Substitutions in a minibinder against a bacterial toxin

The target was a bacterial toxin.

Target sequence: MGSYRLTQAADEDFENIFDYGIDTFGLAQALKYQNNLKQKFADIATNPLLYPAVEHIRPGYRRCVYESHAIYYVFDDLGVLIVRILGQQDPGTAF

Starting binder sequence: SELERRIRYIRRFLRFLRRFKERRHAEPEVTLKNVYFGMSPSLYSFVASLLSSLGYDIYDIERPESISEEALDELIAMIERELAEAEAER

Co-folded model of the target and the binder:
């Protein structure tokens, strides 16, 4: 079974998404979105090559899109590192 | 630093406890357990370790019934004290 972890920046992205969701959609919908994001992290850890490479953004990075966010990650023999979770319009300054 | 990371995680947990307290009456189907397990993996792991070190009975969070107002206020107060202590060490 593959494992994953988040960078400090990705952890902050995740928290901020939760806060925004609570403010905009309420607790229940925000929790659903957060749990679905965590499922995507688990999916990535299971099959890290399933989602496209984005070499033009950063060498070695891959991108999994879920709803209105893009999950950027790298991986090696030790596991998956979730680097950022960005709104669809923020890739250029986040890395 | 370890201290700055600790302060950041305590602040995050406290923020979610307060958000839950603010919204729970409008959304009675949501429990503290839901919020606790909805946190990021790093925050969840930190909070589990923190509560264990304080001798907090995690069952008050993990049980299926929503936490009482009194128990939630006690938890919030406990975490506020931890934050104040950590900030004083900085």
């Amino acid at each position: 079974m593959g494992s994953y972890r988040l960078t400090q920046a990705a952890d902050e992205d995740f928290e901020n998404i939760f806060d925004y969701g609570i403010d905009t959609f309420g607790l229940a919908q925000a929790l659903k979105y957060q749990n679905n994001l965590k499922q995507k992290f688990a999916d990535i850890a299971t099959n890290p090559l399933l989602y496209p490479a984005v070499e033009h953004i950063r060498p070695g990075y891959r991108r999994c899109v879920y709803e209105s966010h893009a999950i950027y990650y790298v991986f090696d023999d030790l596991g998956v590192l979730i680097v950022r979770i960005l709104g669809q319009q923020d890739p250029g300054t986040a890395f | 630093s370890e201290l700055e990371r600790r302060i950041r995680y305590i602040r995050r947990f406290l923020r979610f406890l307060r958000r839950f307290k603010e919204r729970r009456h409008a959304e009675p189907e949501v429990t503290l357990k839901n919020v606790y397990f909805g946190m990021s993996p790093s925050l969840y792991s930190f909070v589990a370790s923190l509560l264990s070190s304080l001798g907090y009975d995690i069952y008050d969070i993990e049980r299926p019934e929503s936490i009482s107002e009194e128990a939630l206020d006690e938890l919030i107060a406990m975490i506020e004290r931890e934050l104040a202590e950590a900030e004083a060490e900085r």

All structures and changes in binding described here were predicted by computer, and none was measured in the lab.

1. The Asn34Asp mutant was predicted to bind the target more avidly than the starting design, and it became the parent for the next variant. On the binder's second helix, both asparagine and aspartate only grazed target Leu31. The added negative charge may have mattered, but the contacts did not show how.

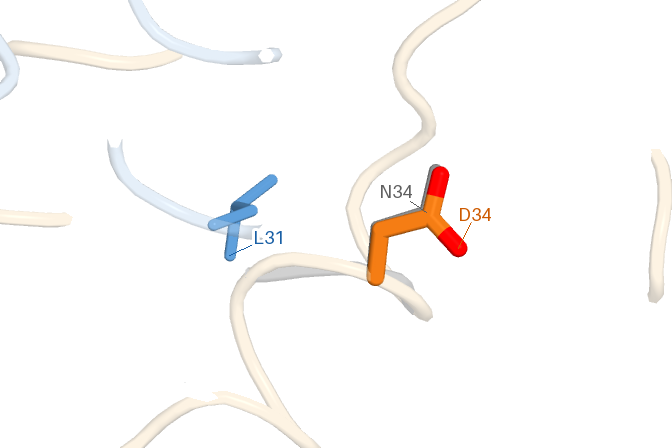
Asn34Asp beside target Leu31, with the old side chain in gray, the new one in orange and the target in blue. Only one of the repeated predictions is pictured each time, with dashes for its possible hydrogen bonds; some don't hold up in repeat predictions, and the text doesn't count them.

2. The variant combining Asp34Glu and Phe37Met performed on par with the parent in the model and was not kept. Glu34 remained at the fringe of target Leu31. Binder residue 37, also on the second helix, hydrogen-bonded to target Lys38 through its backbone, which may explain why another side chain was tolerated. Binder Arg19 lost a salt bridge to target Asp19.

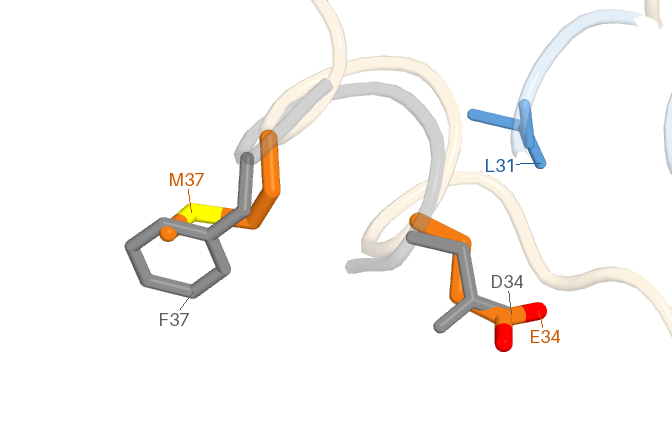
Phe37Met and Asp34Glu, with target Leu31.

3. With Arg12Tyr and Val35Phe, predicted affinity fell, so the parent stayed. On the binder's first helix, Tyr12 still lay against target Glu15 but lacked arginine's hydrogen bond to Asn16 and salt bridge to Asp19. On the second, Phe35 reached further into the target's hydrophobic patch of Phe18, Ile22, Leu27 and Leu31. Binder Phe16 and Ser40 lost interactions with target Glu15. The polar losses may have outweighed the added packing, though either substitution could have been responsible.

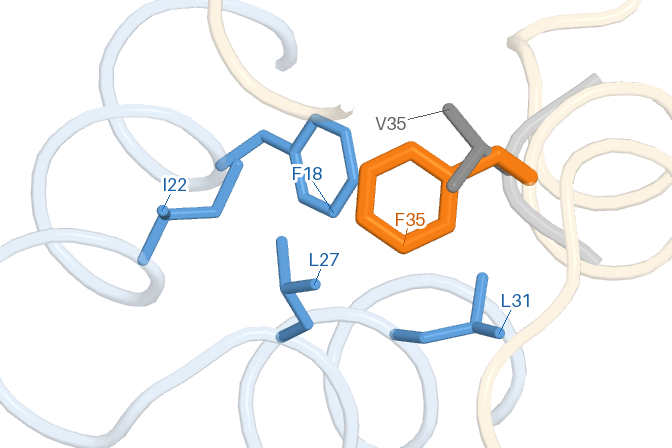
Val35Phe among target Phe18, Ile22, Leu27 and Leu31.

4. The complex bearing Ser40Lys was predicted to be far looser than the parent's. In the loop after the binder's second helix, Ser40 had nestled against target Phe14 and Glu15 and hydrogen-bonded to Asp11 and Glu15. Lysine offered only a salt bridge to target Asp11. Complementary charge was apparently no substitute for a small hydroxyl side chain, and serine stayed.

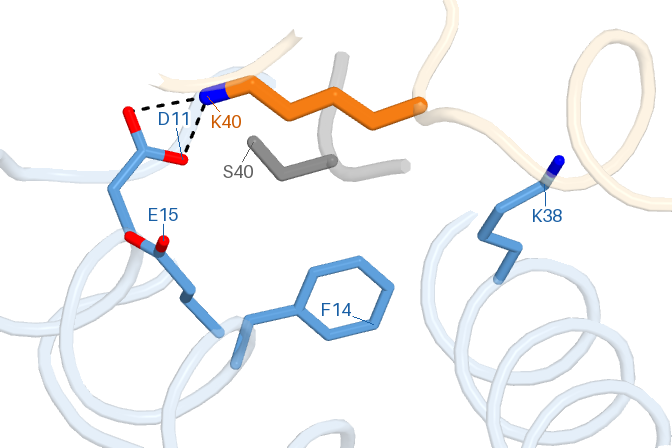
Ser40Lys with target Asp11, Phe14, Glu15 and Lys38.

5. Ser40His was computed to be strongly unfavorable for binding and was dropped. Histidine found no stable partner on the target, and the backbones of binder Phe37 and Met39 lost their hydrogen bonds to target Lys38. The ring was probably too bulky for serine's place and disturbed the neighboring chain.

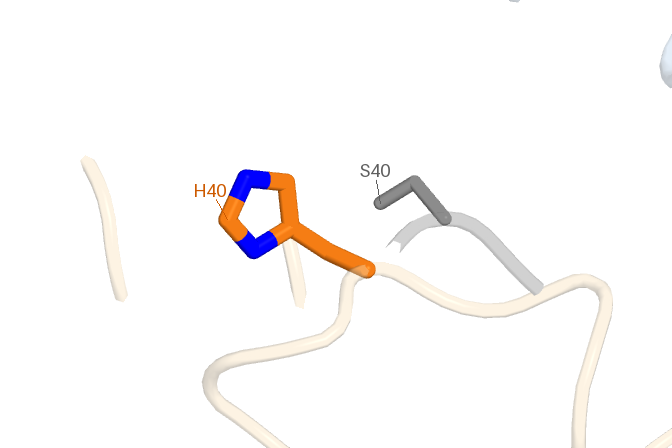
Ser40His, with the old binder superimposed on the new pose and no target residue near enough to draw.

6. The mutant carrying Arg12Thr and Arg19Lys was expected to bind more avidly than the parent, and replaced it. On the binder's first helix, Lys19 preserved arginine's salt bridges to target Asp19 and Asp23 and its packing against Ile22. Thr12 gave up the bonds to target Asn16 and Asp19 and merely brushed Glu15. Meanwhile, binder Arg8, Phe16 and Ser42 gained contacts with target Glu12, Asp19 and Asp11, respectively. Shorter side chains may have let the binder settle better, but neither substitution was tested alone.

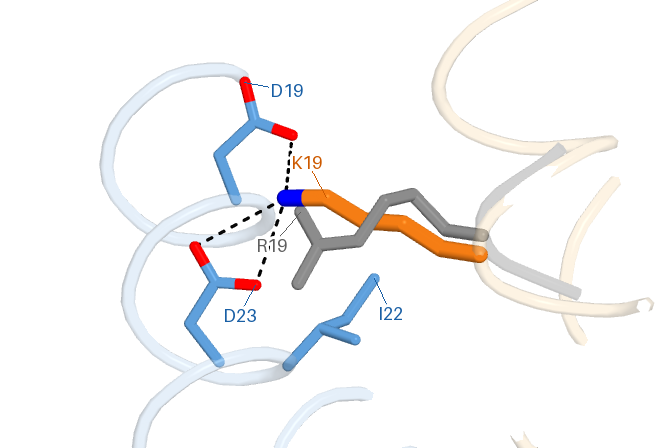
Arg19Lys with target Asp19, Ile22 and Asp23.

7. For Asp34Glu alone, predicted affinity stayed level, and aspartate was retained. Either acid only skimmed target Leu31, although the variant lost the hydrogen bond from binder Met39's backbone to target Lys38. With the charge preserved, an extra methylene seemed to matter little.

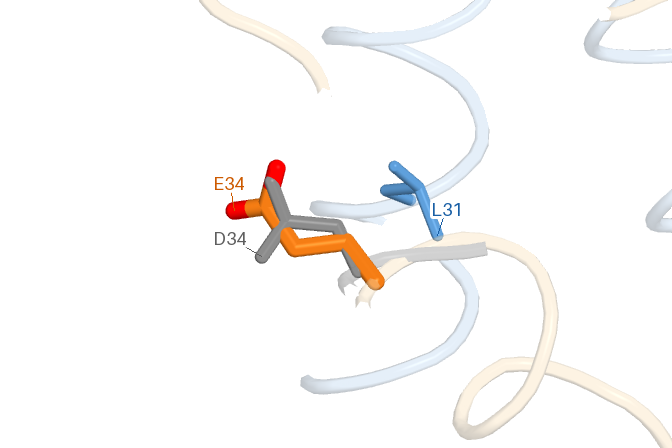
Asp34Glu beside target Leu31.

8. With Glu29Met and Val30Lys, the modelled complex was much looser, and the parent stood. In the loop after the binder's first helix, Val30 had rested on target Leu27 and Ala28, whereas lysine made no lasting contact. Met29 gained packing against target Ala28 and Leu31, but binder Val35 lost its packing against target Phe18. Putting a charge where valine had covered a nonpolar surface was a plausible cause, though it was not isolated.

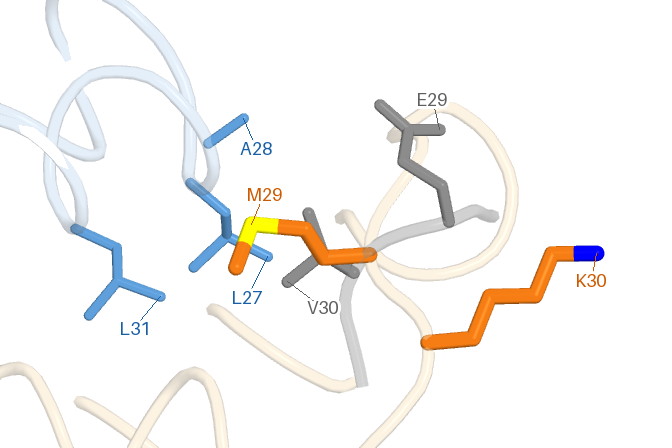
Val30Lys and Glu29Met with target Leu27, Ala28 and Leu31, the old binder superimposed on the new pose.

9. Thr12Phe together with Phe37His was predicted to be favorable for binding, and this variant became the parent. Where threonine had hardly reached the target, Phe12 spread across its Glu12, Glu15 and Asn16, whose methylene groups can support a ring despite their polar tips. His37 kept the backbone hydrogen bond to target Lys38, and binder Arg8 and Tyr9 gained hydrogen bonds to target Gln8 and Asp11, respectively. The new packing offered a likely benefit, but the effects of the two substitutions could not be separated.

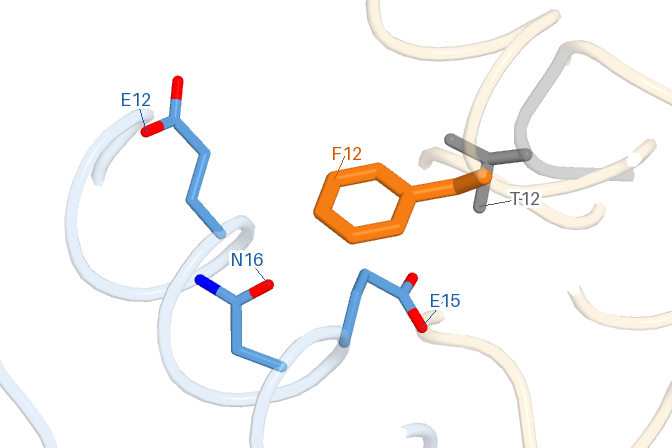
Thr12Phe with target Glu12, Glu15 and Asn16.

10. The variant with Phe12Leu and Arg23His performed worse than the parent in the prediction and was set aside. Leu12 packed against target Glu15 alone. Further along the first helix, His23 still touched target Ile22 and Leu27 but lacked arginine's salt bridge to Asp23 and hydrogen bonds to the target backbone. Binder Arg8 also lost contacts with target Gln8 and Glu12. Both replacements had less reach, so either could have contributed.

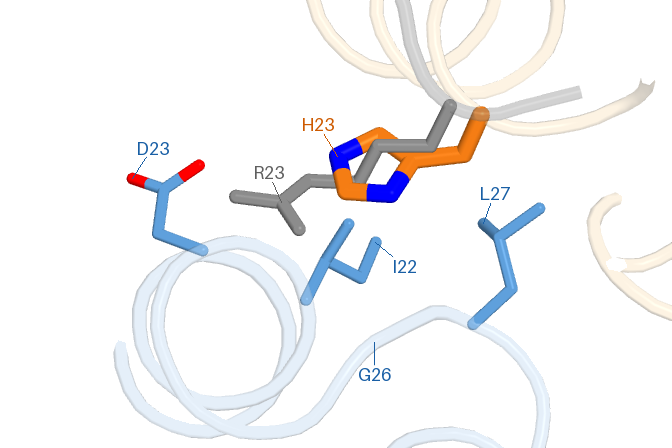
Arg23His with target Ile22, Asp23, Gly26 and Leu27.

11. For Val35Leu with Leu43Lys, computed affinity fell, and neither was kept. Leu35 added target Leu27 and Leu31 to valine's contact with Phe18. On the binder's third helix, Lys43 traded packing against target Glu15 for salt bridges to Asp11 and Glu15. Both looked reasonable locally, but binder Arg8 lost packing against target Gln8 and Glu12, and binder Tyr9 lost its hydrogen bond to target Asp11, suggesting a cost to the first helix's fit.

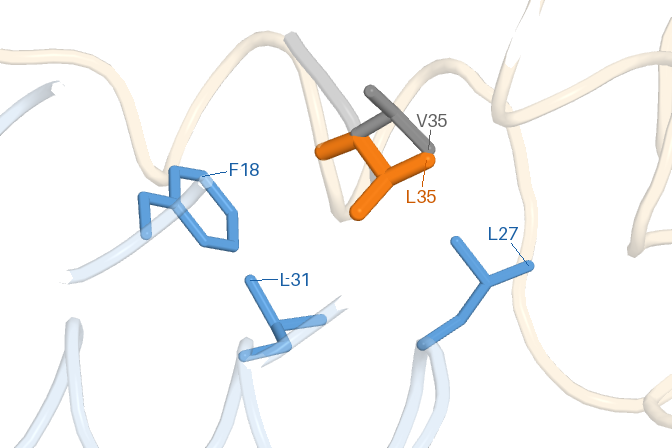
Val35Leu with target Phe18, Leu27 and Leu31.

12. The complex bearing Gly38Tyr and Met39Arg was predicted to be far looser, leaving the parent in place. At the end of the binder's second helix, Gly38 had made a backbone hydrogen bond to target Gln34, while Met39 had lightly touched target Phe14, Glu15, Phe18 and Lys38. The variant could not be placed reliably on the target, so crowding by the larger side chains remained a conjecture.

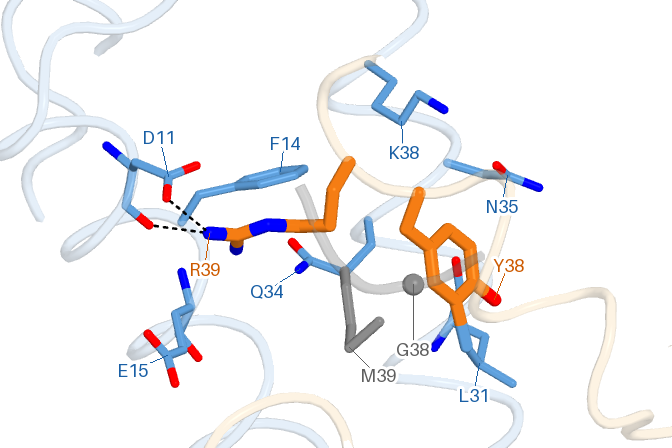
Gly38Tyr and Met39Arg with target Asp11, Phe14, Glu15, Leu31, Gln34, Asn35 and Lys38.

13. Tyr9His with Ser42Pro was neutral for predicted binding and was not carried forward. On the binder's first helix, His9 kept tyrosine's hydrogen bond to target Asp11 but not its packing, while Pro42, early in the third helix, gained packing against that same aspartate. The changes may have offset each other, and proline is often tolerated in a helix's first turn.

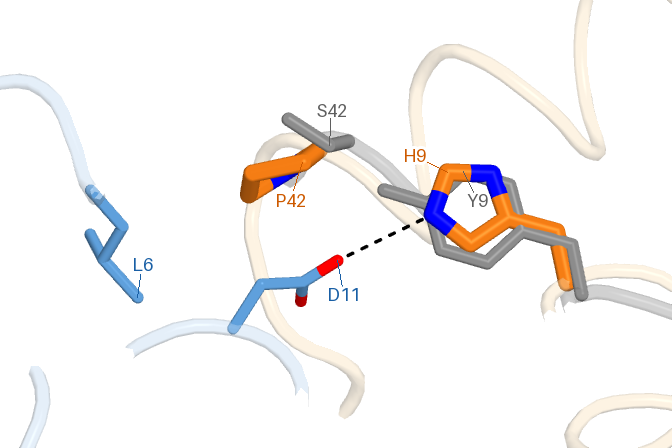
Tyr9His and Ser42Pro with target Leu6 and Asp11.

14. The Lys19Asn mutant was expected to bind less avidly than the parent, so lysine stayed. Asparagine still lay against target Ile22 and hydrogen-bonded to Asp19, but the salt bridges to target Asp19 and Asp23 were gone. As a single substitution, it argued for a long, positively charged side chain opposite this acidic pair.

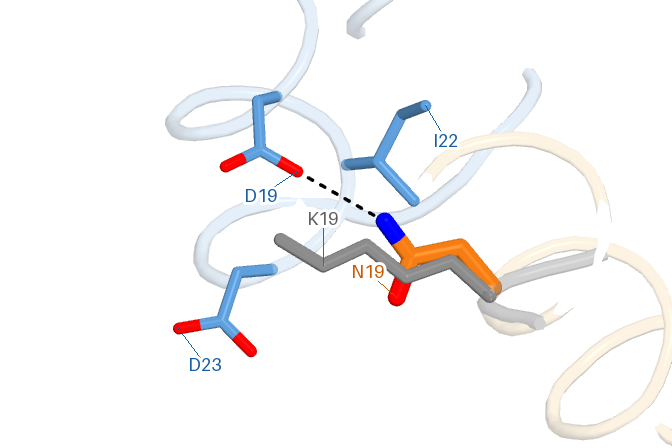
Lys19Asn with target Asp19, Ile22 and Asp23.

15. The Asp34Phe variant performed worse than the parent in the model and was dropped. The ring packed against target Leu31, which aspartate had only grazed, but binder Phe12 and Val35 lost packing against target Asn16 and Phe18, respectively. Taken with the asparagine and glutamate results, this suggested that an acid served better here than added hydrophobic contact.

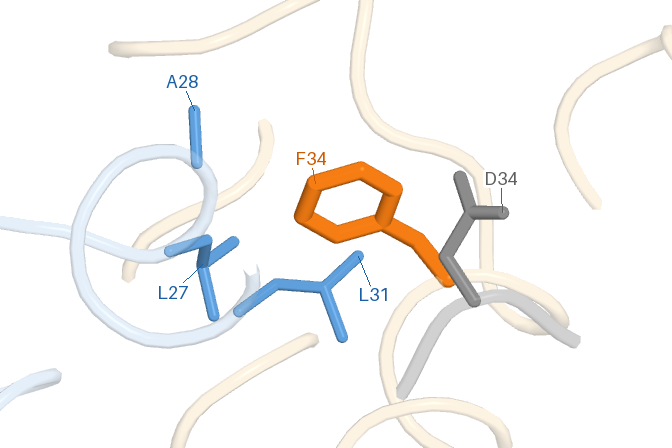
Asp34Phe with target Leu27, Ala28 and Leu31.

16. With Lys19Ala and Ser40Met, predicted affinity fell sharply, and the parent was retained. Ala19 lost the salt bridges to target Asp19 and Asp23 and scarcely reached Ile22. Met40 packed widely, against target Tyr4, Leu6, Phe14, Lys38 and Phe41, but lacked serine's hydrogen bonds to Asp11 and Glu15. The earlier single substitutions suggested that both polar losses hurt.

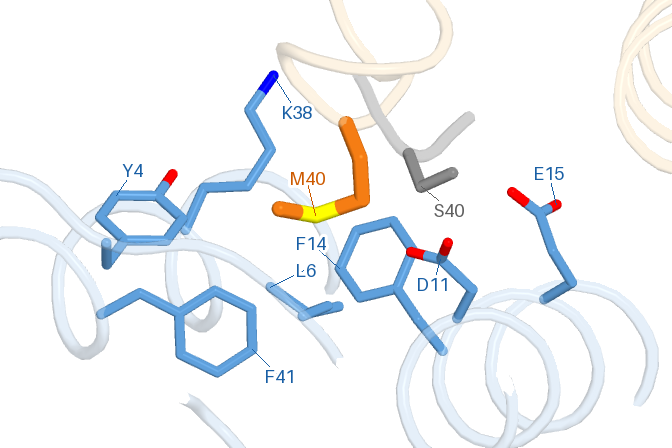
Ser40Met with target Tyr4, Leu6, Asp11, Phe14, Glu15, Lys38 and Phe41.

17. The complex bearing Lys19Ile and Gly38Glu was modelled as much looser than the parent's, and the pair was not kept. Ile19 retained only the packing against target Ile22. Glu38 gained contacts with target Leu31 and Asn35 and a salt bridge to Lys38, but lost glycine's backbone hydrogen bond to target Gln34. Binder Tyr9, Phe12 and Phe16 also lost contacts. The missing charge at position 19 and the added bulk at 38 may both have contributed.

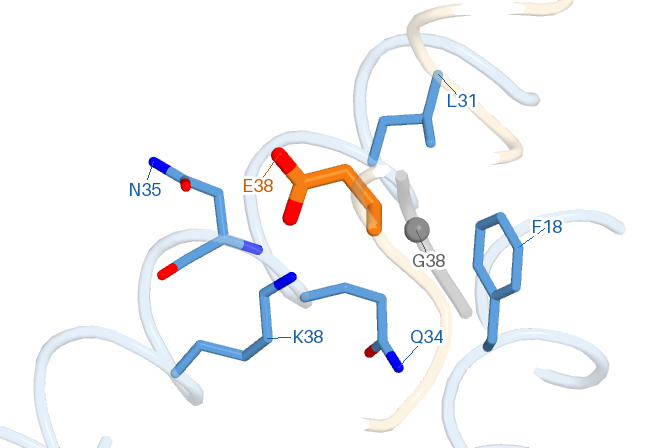
Gly38Glu with target Phe18, Leu31, Gln34, Asn35 and Lys38.

The best design overall was variant 9, which was predicted to bind far better than the start and had a confidently modelled interface. It differed from the start by Arg12Phe, Arg19Lys, Asn34Asp and Phe37His.

Final binder sequence: SELERRIRYIRFFLRFLRKFKERRHAEPEVTLKDVYHGMSPSLYSFVASLLSSLGYDIYDIERPESISEEALDELIAMIERELAEAEAER

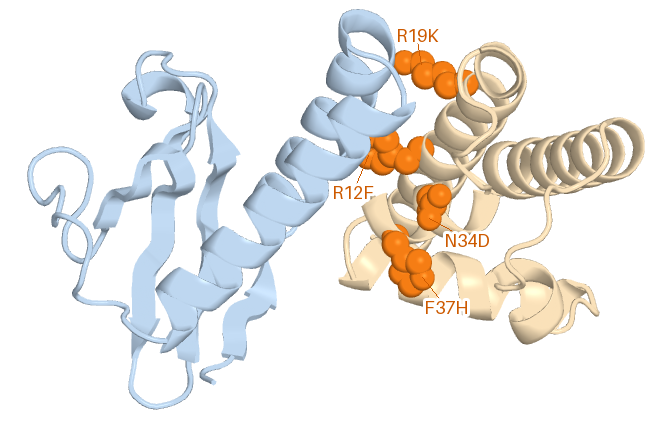
The whole final complex, with the target in pale blue, the binder in pale orange and the side chains that differ from the start as orange spheres.

Against this target, the predictions favored a first helix with long, basic side chains facing the toxin's acidic surface: binder Arg8 opposite target Glu12, and binder Arg15, Lys19 and Arg23 along target Asp19 and Asp23. Between them, binder Phe12 and Phe16 supplied aromatic packing, and tyrosine or histidine at position 9 hydrogen-bonded to target Asp11. In the following loop, binder Glu27 bonded to the backbone of target Leu27 and Ala28, while binder Val30 covered those residues.

Further along the binder, the predictions favored an acid at 34, valine at 35 against target Phe18, glycine at 38 and, most clearly, serine at 40 beside target Asp11, Phe14 and Glu15. Position 37 made its contact through the backbone and tolerated different side chains. Single substitutions argued against bulk at 40, loss of charge at 19 and phenylalanine at 34. Paired substitutions argued less firmly against lysine at 30 or 43, histidine at 23 and larger residues at 35 or 38. Extra local contact repeatedly failed to improve predicted binding when it came with losses elsewhere in the interface.